# Side-chain changes in a minibinder against a Bacillales spermidine acetyltransferase

A phenylalanine on one strand of the target, a spermidine acetyltransferase from Bacillales, offered an aromatic platform to the third helix of a 79-residue minibinder. On either side, the binder's two strands paired with those of the target. The structures were modelled and every effect on binding was computed from them, with nothing measured at the bench.

Target sequence: MRAVYLEGALVGFLVFCMKPDQDGNCWIPAVMIDEQHQGNGLGKAAMNALIQLMSSSNCTRIMIGHRPDNLAAGRLYESLGFNKVSEEGIDGEIIRLLQIS

Starting binder: SHHVKLVRMDDPDKTPEEQAGLEAFKQGIKDYEKNEPGLTEAQILKKLMASPETQKLIKMLIKRHGADPSHEFKLVHYN

The predicted pose of the binder on its target:
């Protein structure tokens, strides 16, 4: 888990796995950003920093899940290049993949 | 463009209560691995993040390390 800091203040948390699963996927189970910072690019900046960290640790496939009705999550992950790999996700979640290199 | 930093949770700037909460989170991982060996690490972490104990730890960290201790933090989940 990493804490997200903006200008010395805590603004969120990122939970991630660097140990690939059986299919070679590194997972991000949780992304949490303070509501005060919505719509100002903080989520994208935090995710870009996390993706770089995971890539430097030999993650080449990064997986994330979100609810279909979480439109903000969908827009954020699409903007980062996370493409749907399941339209009708397990337990009602959309599963997205970012493939690096 | 934001200047964000990702900080490790084992950063030494923690109260004894915060440190105890982080140790409980780590123990929660071990407990799930023992009691539900079919769960992946990602599944365990997702369950722990939903737990009251982890939510309490997160609120405590936000209150002390946030820009404004009087700010009512509401974390938006991107799940």
């Amino acid at each position: 888990m990493r804490a997200v800091y903006l200008e010395g203040a805590l603004v969120g948390f990122l939970v991630f796995c660097m140990k690939p699963d059986q299919d070679g996927n590194c997972w991000i189970p949780a992304v949490m950003i303070d509501e005060q910072h919505q719509g100002n690019g903080l989520g994208k900046a935090a995710m870009n920093a996390l993706i770089q960290l995971m890539s430097s640790s030999n993650c080449t496939r990064i997986m994330i899940g979100h609810r279909p009705d979480n439109l903000a999550a969908g827009r954020l992950y699409e903007s980062l290049g996370f493409n749907k790999v399941s339209e009708e996700g397990i337990d009602g979640e959309i599963i997205r993949l970012l493939q690096i290199s | 463009s934001h200047h964000v930093k990702l900080v490790r949770m084992d950063d030494p700037d923690k109260t004894p209560e915060e440190q105890a909460g982080l140790e409980a989170f780590k123990q929660g991982i071990k407990d799930y691995e023992k009691n539900e060996p079919g769960l992946t690490e990602a599944q365990i972490l997702k369950k722990l993040m939903a737990s009251p104990e982890t939510q309490k730890l997160i609120k405590m960290l936000i209150k002390r390390h946030g820009a404004d201790p009087s700010h009512e933090f509401k974390l938006v989940h991107y799940n």

Each design was made from, and compared with, the best sequence up to that point, called the parent sequence. All changes were in the binder.

## Tryptophan in place of Arg8

With tryptophan in place of Arg8, the design was predicted to bind worse. The loop arginine had lain against target Arg2 despite their like charges. Tryptophan kept that contact, removed the repulsion and reached target Phe16, so the contacts did not explain the loss.

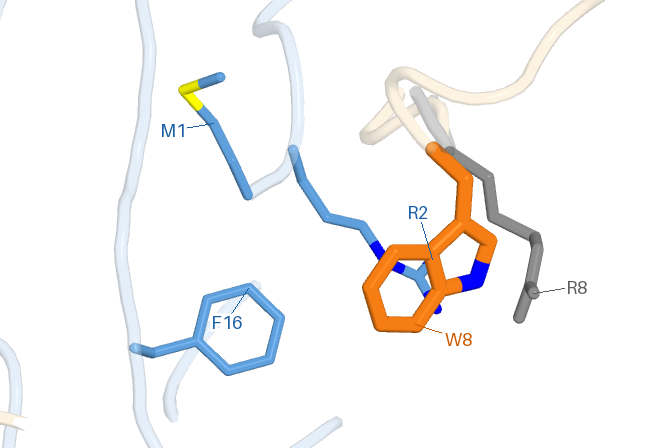
Tryptophan (orange) in place of binder Arg8 (gray), with target Met1, Arg2 and Phe16 (blue). Only one of the repeated predictions is pictured each time, with dashes for its possible hydrogen bonds; the description keeps to bonds found in a majority of the models.

## Aspartate in place of Asn79

Aspartate in place of Asn79 left predicted binding about the same. This terminal residue lost its hydrogen bonds to the backbone of target Pro29 and Arg67 but kept one to Asn70, suggesting that the lost bonds contributed little.

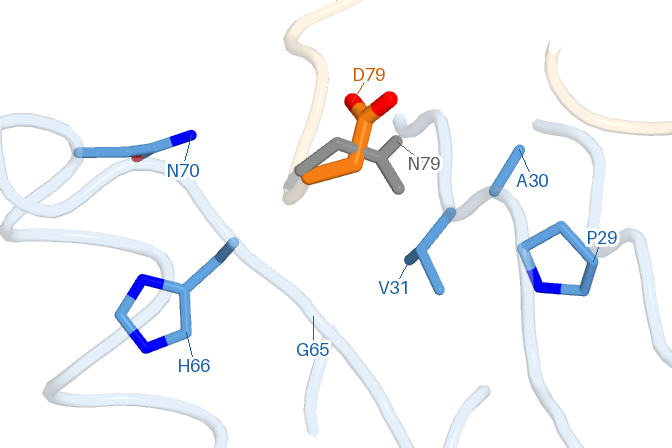
Aspartate in place of Asn79, with target Pro29, His66 and Asn70.

## Leucine in place of Phe73

The predicted effect of leucine in place of Phe73 was neutral. Either side chain rested against target Asp34, so this loop position apparently had no need of an aromatic ring.

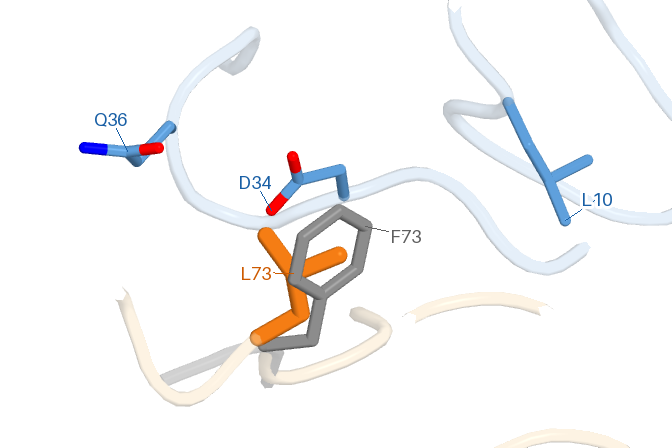
Leucine in place of Phe73, with target Leu10, Asp34 and Gln36.

## Tryptophan in place of Leu6

Tryptophan in place of Leu6 had a strongly negative predicted effect. From the first strand, leucine had nestled among target Arg2, Val4, Leu14, Ala49 and Leu50. Tryptophan exchanged target Val4 for Leu53, while binder Phe25 parted from target Met1. The indole was probably too bulky for this largely aliphatic pocket.

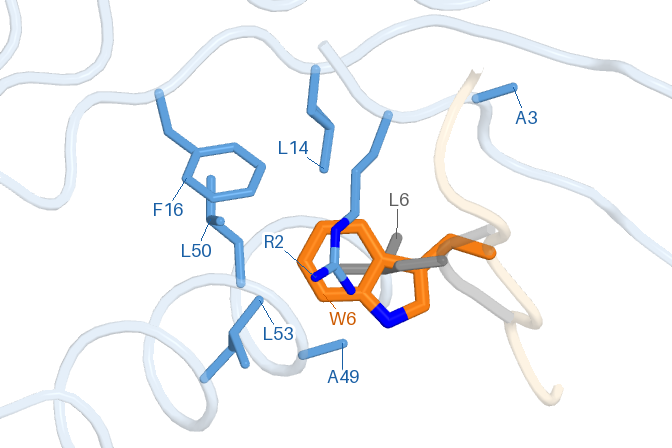
Tryptophan in place of Leu6, with target Leu14, Ala49, Leu50 and Leu53.

## Tyrosine in place of Glu41 and leucine in place of Ala42

A design with tyrosine in place of Glu41 and leucine in place of Ala42 was predicted to bind far worse. In the second helix, position 41 moved from target Cys17 to Trp27, while position 42 kept target Trp27 and added Pro29. Binder Leu45 lost target Val15, and binder His65 lost its backbone hydrogen bond with target Leu10. The added bulk may have displaced the helix, although neither change was tested alone.

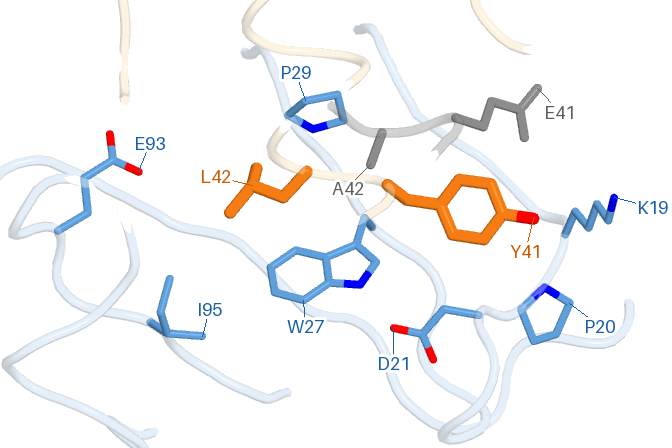
Tyrosine in place of Glu41 and leucine in place of Ala42, with target Trp27 and Pro29.

## Tryptophan in place of Ile58

Tryptophan in place of Ile58 made little difference to predicted binding. This third-helix position retained target Phe13 and also reached Met1. There seemed to be room for a large ring, but no benefit from it.

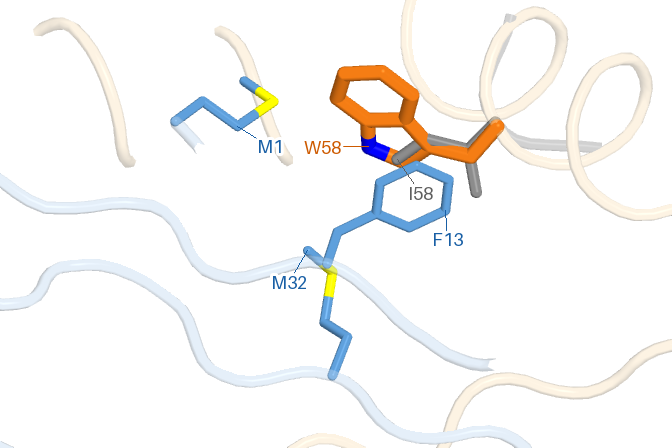
Tryptophan in place of Ile58, with target Met1, Phe13 and Met32.

## Arginine in place of Lys46

With arginine in place of Lys46, the design was predicted to bind about as well as the parent sequence. The salt bridge from the second helix to target Glu93 survived, and a hydrogen bond to the backbone of target Pro29 appeared. Either positive side chain seemed adequate.

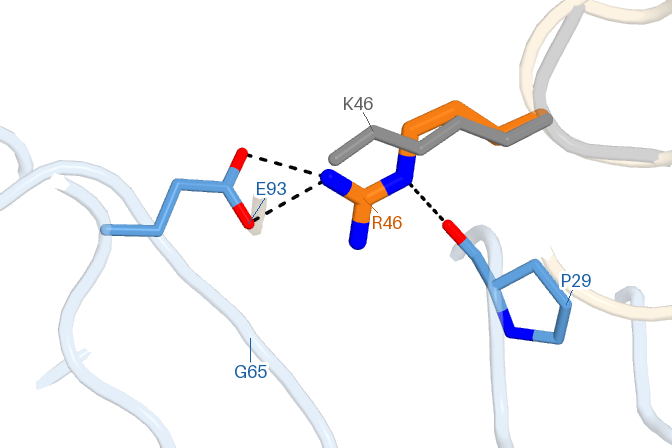
Arginine in place of Lys46, with target Pro29, Gly65 and Glu93.

## Leucine in place of Met9

Leucine in place of Met9 had no appreciable predicted effect. The loop residue stayed against target Met1 and Ala3 but no longer reached Phe13, a contact that was perhaps dispensable because the third helix also covered that ring.

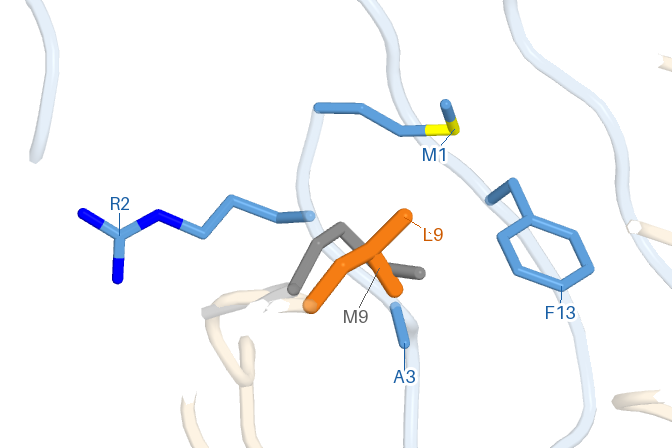
Leucine in place of Met9, with target Met1, Ala3 and Phe13.

## Alanine in place of Val4 and proline in place of Leu45

The predicted effect of alanine in place of Val4 together with proline in place of Leu45 was strongly negative. On the first strand, alanine preserved valine's contacts with target Ala45 and Ala46. In the second helix, proline kept target Pro29 but lost Val15. New contacts from binder His71 and Lys74 to target Asp34 did not compensate. Proline lacks the amide hydrogen that a helix uses and was the likelier cause, but the changes were not separated.

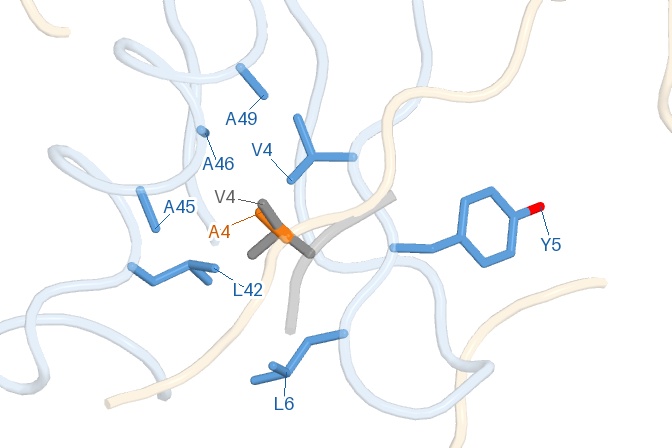
Alanine in place of binder Val4, with target Leu42, Ala45 and Ala46.

## Valine in place of Ile62

Predicted binding was essentially unchanged with valine in place of Ile62. Both branched side chains met target Phe13 from the third helix, so isoleucine's extra carbon appeared unimportant.

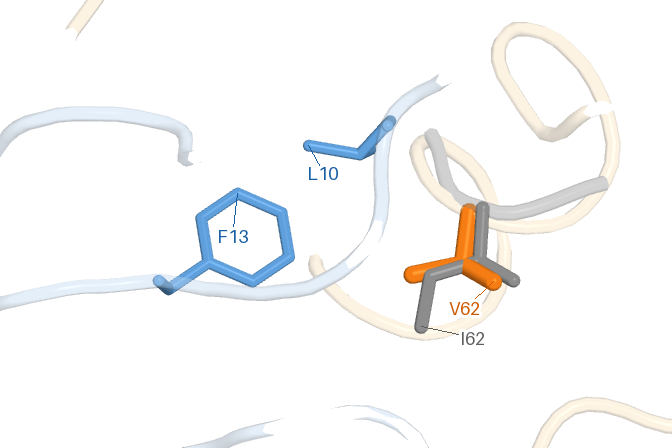
Valine in place of Ile62, with target Leu10 and Phe13.

## Serine in place of His2

Serine in place of His2 was predicted to be neutral. The loop histidine had hydrogen-bonded to the backbone of target Asn40 and touched Gly41 and Ala45, whereas serine found no lasting partner. A new backbone hydrogen bond between binder His3 and target Glu7 may have offset the loss.

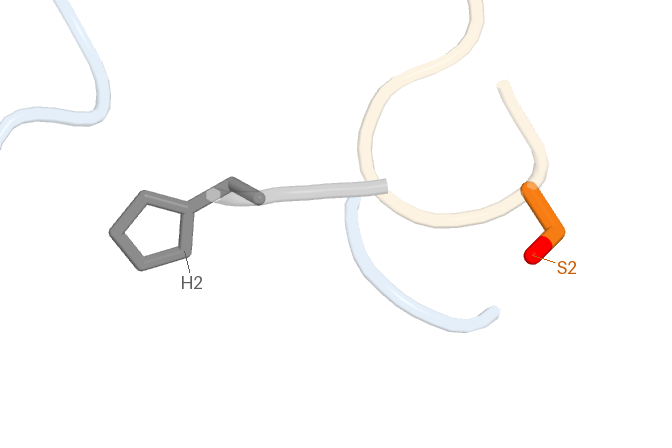
Serine in place of His2, with the old binder laid onto the new pose and no target residue near enough to draw.

## Alanine in place of Met49

The design with alanine in place of Met49 was predicted to bind better, and it replaced the starting binder as the parent sequence. Methionine had extended from the second helix to target Met1, Val15 and Met32, whereas alanine only grazed Val15 and Ala30. Binder Tyr78 also lost its hydrogen bond to target Gln38. These losses did not explain the gain, though methionine may have crowded the interface.

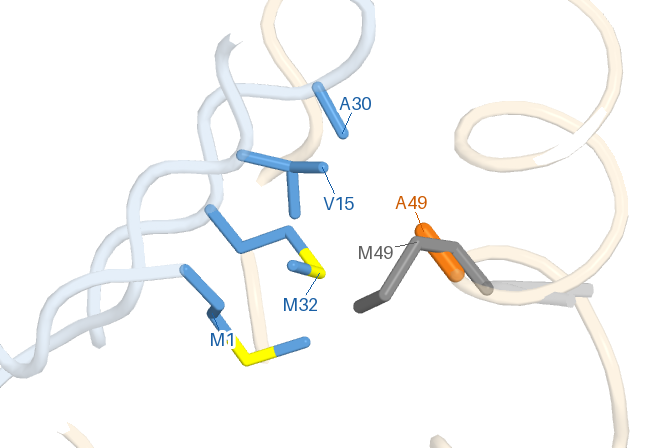
Alanine in place of Met49, with target Met1, Val15, Ala30 and Met32.

## Leucine in place of Ile58

Leucine in place of Ile58 had a positive predicted effect and was carried forward. In the new parent sequence, isoleucine touched target Phe13 and Met32, to which leucine added Met1. Binder Ile62 shifted from target Phe13 to Val11 and Asp34, and binder Leu75 came against Phe13. Moving the branch away from the backbone may have let the helix settle better, since reaching Met1 had not helped tryptophan in the earlier background.

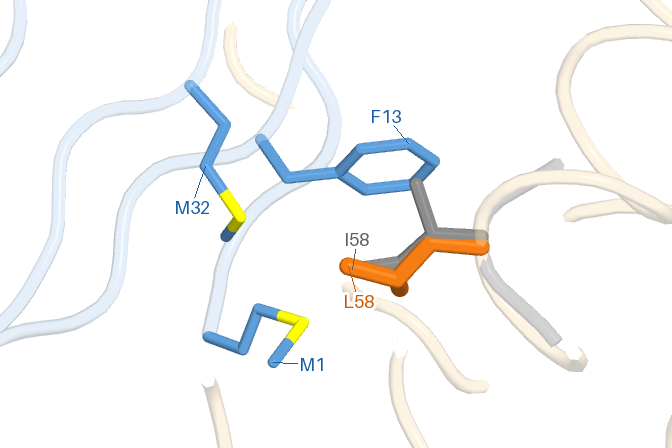
Leucine in place of Ile58, with target Met1, Phe13 and Met32.

## Phenylalanine in place of Tyr78

Phenylalanine in place of Tyr78 scarcely altered predicted binding. Removing the hydroxyl cost this loop residue its hydrogen bond to target Gln38, which had returned in the parent sequence. The ring remained among target Val31, Ile33, Ala72, Ala73 and Leu76 and also leaned on Gln38 and Tyr77, suggesting that burial mattered more than the hydroxyl.

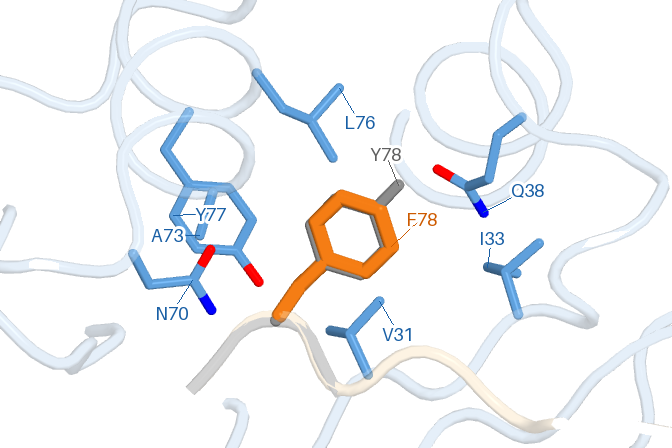
Phenylalanine in place of Tyr78, with target Val31, Ile33, Gln38, Leu76 and Tyr77.

## Arginine in place of Gln43

The predicted effect of arginine in place of Gln43 was negligible. Glutamine, in the second helix, had only brushed target Ile90, while arginine lay against it and formed a salt bridge with target Asp91. Exposed ion pairs often yield little because water competes for both partners, which may have applied here.

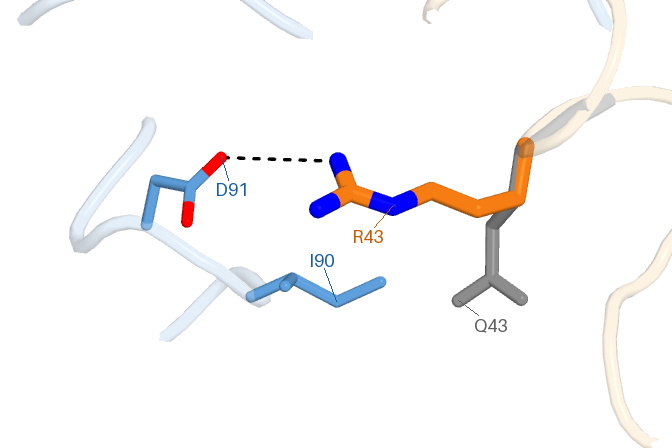
Arginine in place of Gln43, with target Ile90 and Asp91.

## Methionine in place of Leu58 and proline in place of Phe73

With methionine in place of Leu58 and proline in place of Phe73, the design was predicted to bind better and became the parent sequence. Methionine kept leucine's partners, target Met1, Phe13 and Met32, while proline drew back to a faint contact with target Asp34. Binder His3 and His71 gained hydrogen bonds to target Glu7 and Asp34, respectively, and binder Ile62 returned from target Val11 to Phe13. Binder Val4 and Leu75 lost their respective contacts with target Ala45 and Phe13. A flexible methionine or a stiffer loop could have helped, but neither could be credited alone.

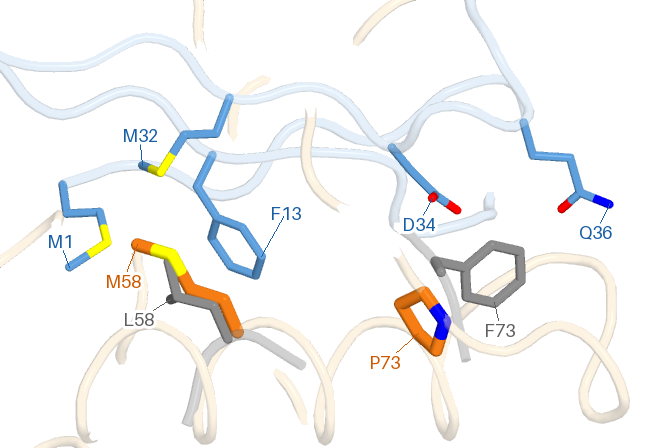
Methionine in place of Leu58 and proline in place of Phe73, with target Met1, Phe13, Met32 and Asp34.

## Methionine in place of Lys46 and tyrosine in place of His65

Methionine in place of Lys46, combined with tyrosine in place of His65, had a negative predicted effect. Methionine still touched target Glu93 but could not form the salt bridge. Tyrosine, in the third helix, preserved histidine's packing and backbone hydrogen bond with target Leu10. Binder His2 lost target Leu6 and Gly41, binder Lys74 lost a hydrogen bond to target Asp34, and binder Tyr78 gained packing against target Tyr77. The missing charge was a plausible cause, though it was not isolated.

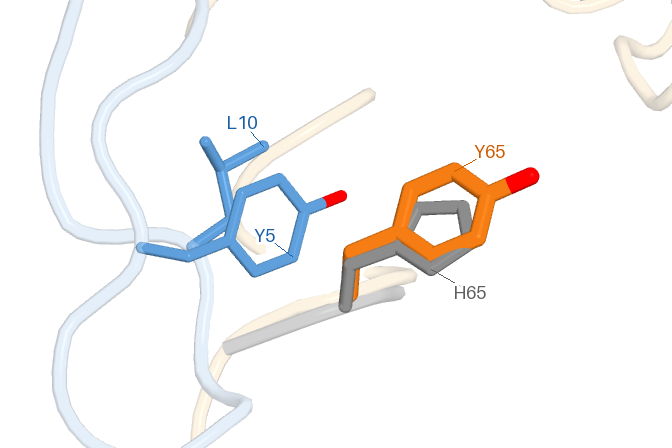
Tyrosine in place of His65, with target Tyr5 and Leu10.

## The final design and the preferences of the site

The best design carried alanine in place of Met49, methionine in place of Ile58 and proline in place of Phe73. It was predicted to bind far better than the starting binder, and its interface was modelled with confidence.

Final binder: SHHVKLVRMDDPDKTPEEQAGLEAFKQGIKDYEKNEPGLTEAQILKKLAASPETQKLMKMLIKRHGADPSHEPKLVHYN

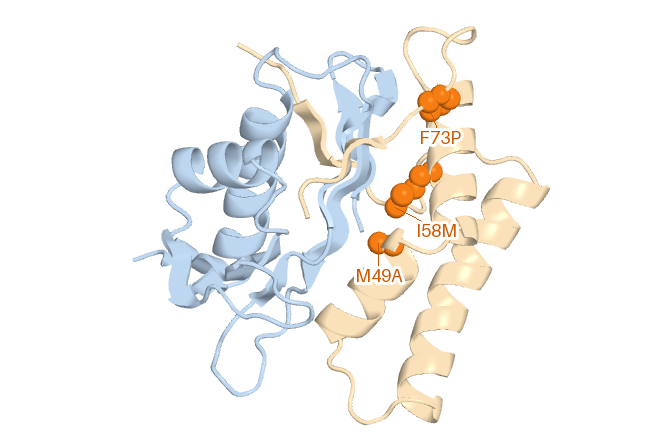
The final complex, with the target pale blue, the binder pale orange and the side chains that differ from the start as orange spheres.

The modelled interface rested on backbone pairing through binder Lys5, Val7, Val76 and Tyr78, with nonpolar packing around it. The predictions favored leucine over tryptophan at binder position 6, a small residue at 49, and leucine or methionine at 58, facing target Met1, Phe13 and Met32. Methionine did best when accompanied by proline at 73. Either tyrosine or phenylalanine served at binder position 78, and either lysine or arginine at 46, opposite target Glu93, while positions 2, 9, 43, 62 and 79 tolerated the alternatives tried.

The predictions disfavored tryptophan at binder position 8 and especially at 6. On the less certain evidence of paired changes, they also argued against bulk at 41 and 42, proline at 45 within the second helix, and loss of the positive charge at 46.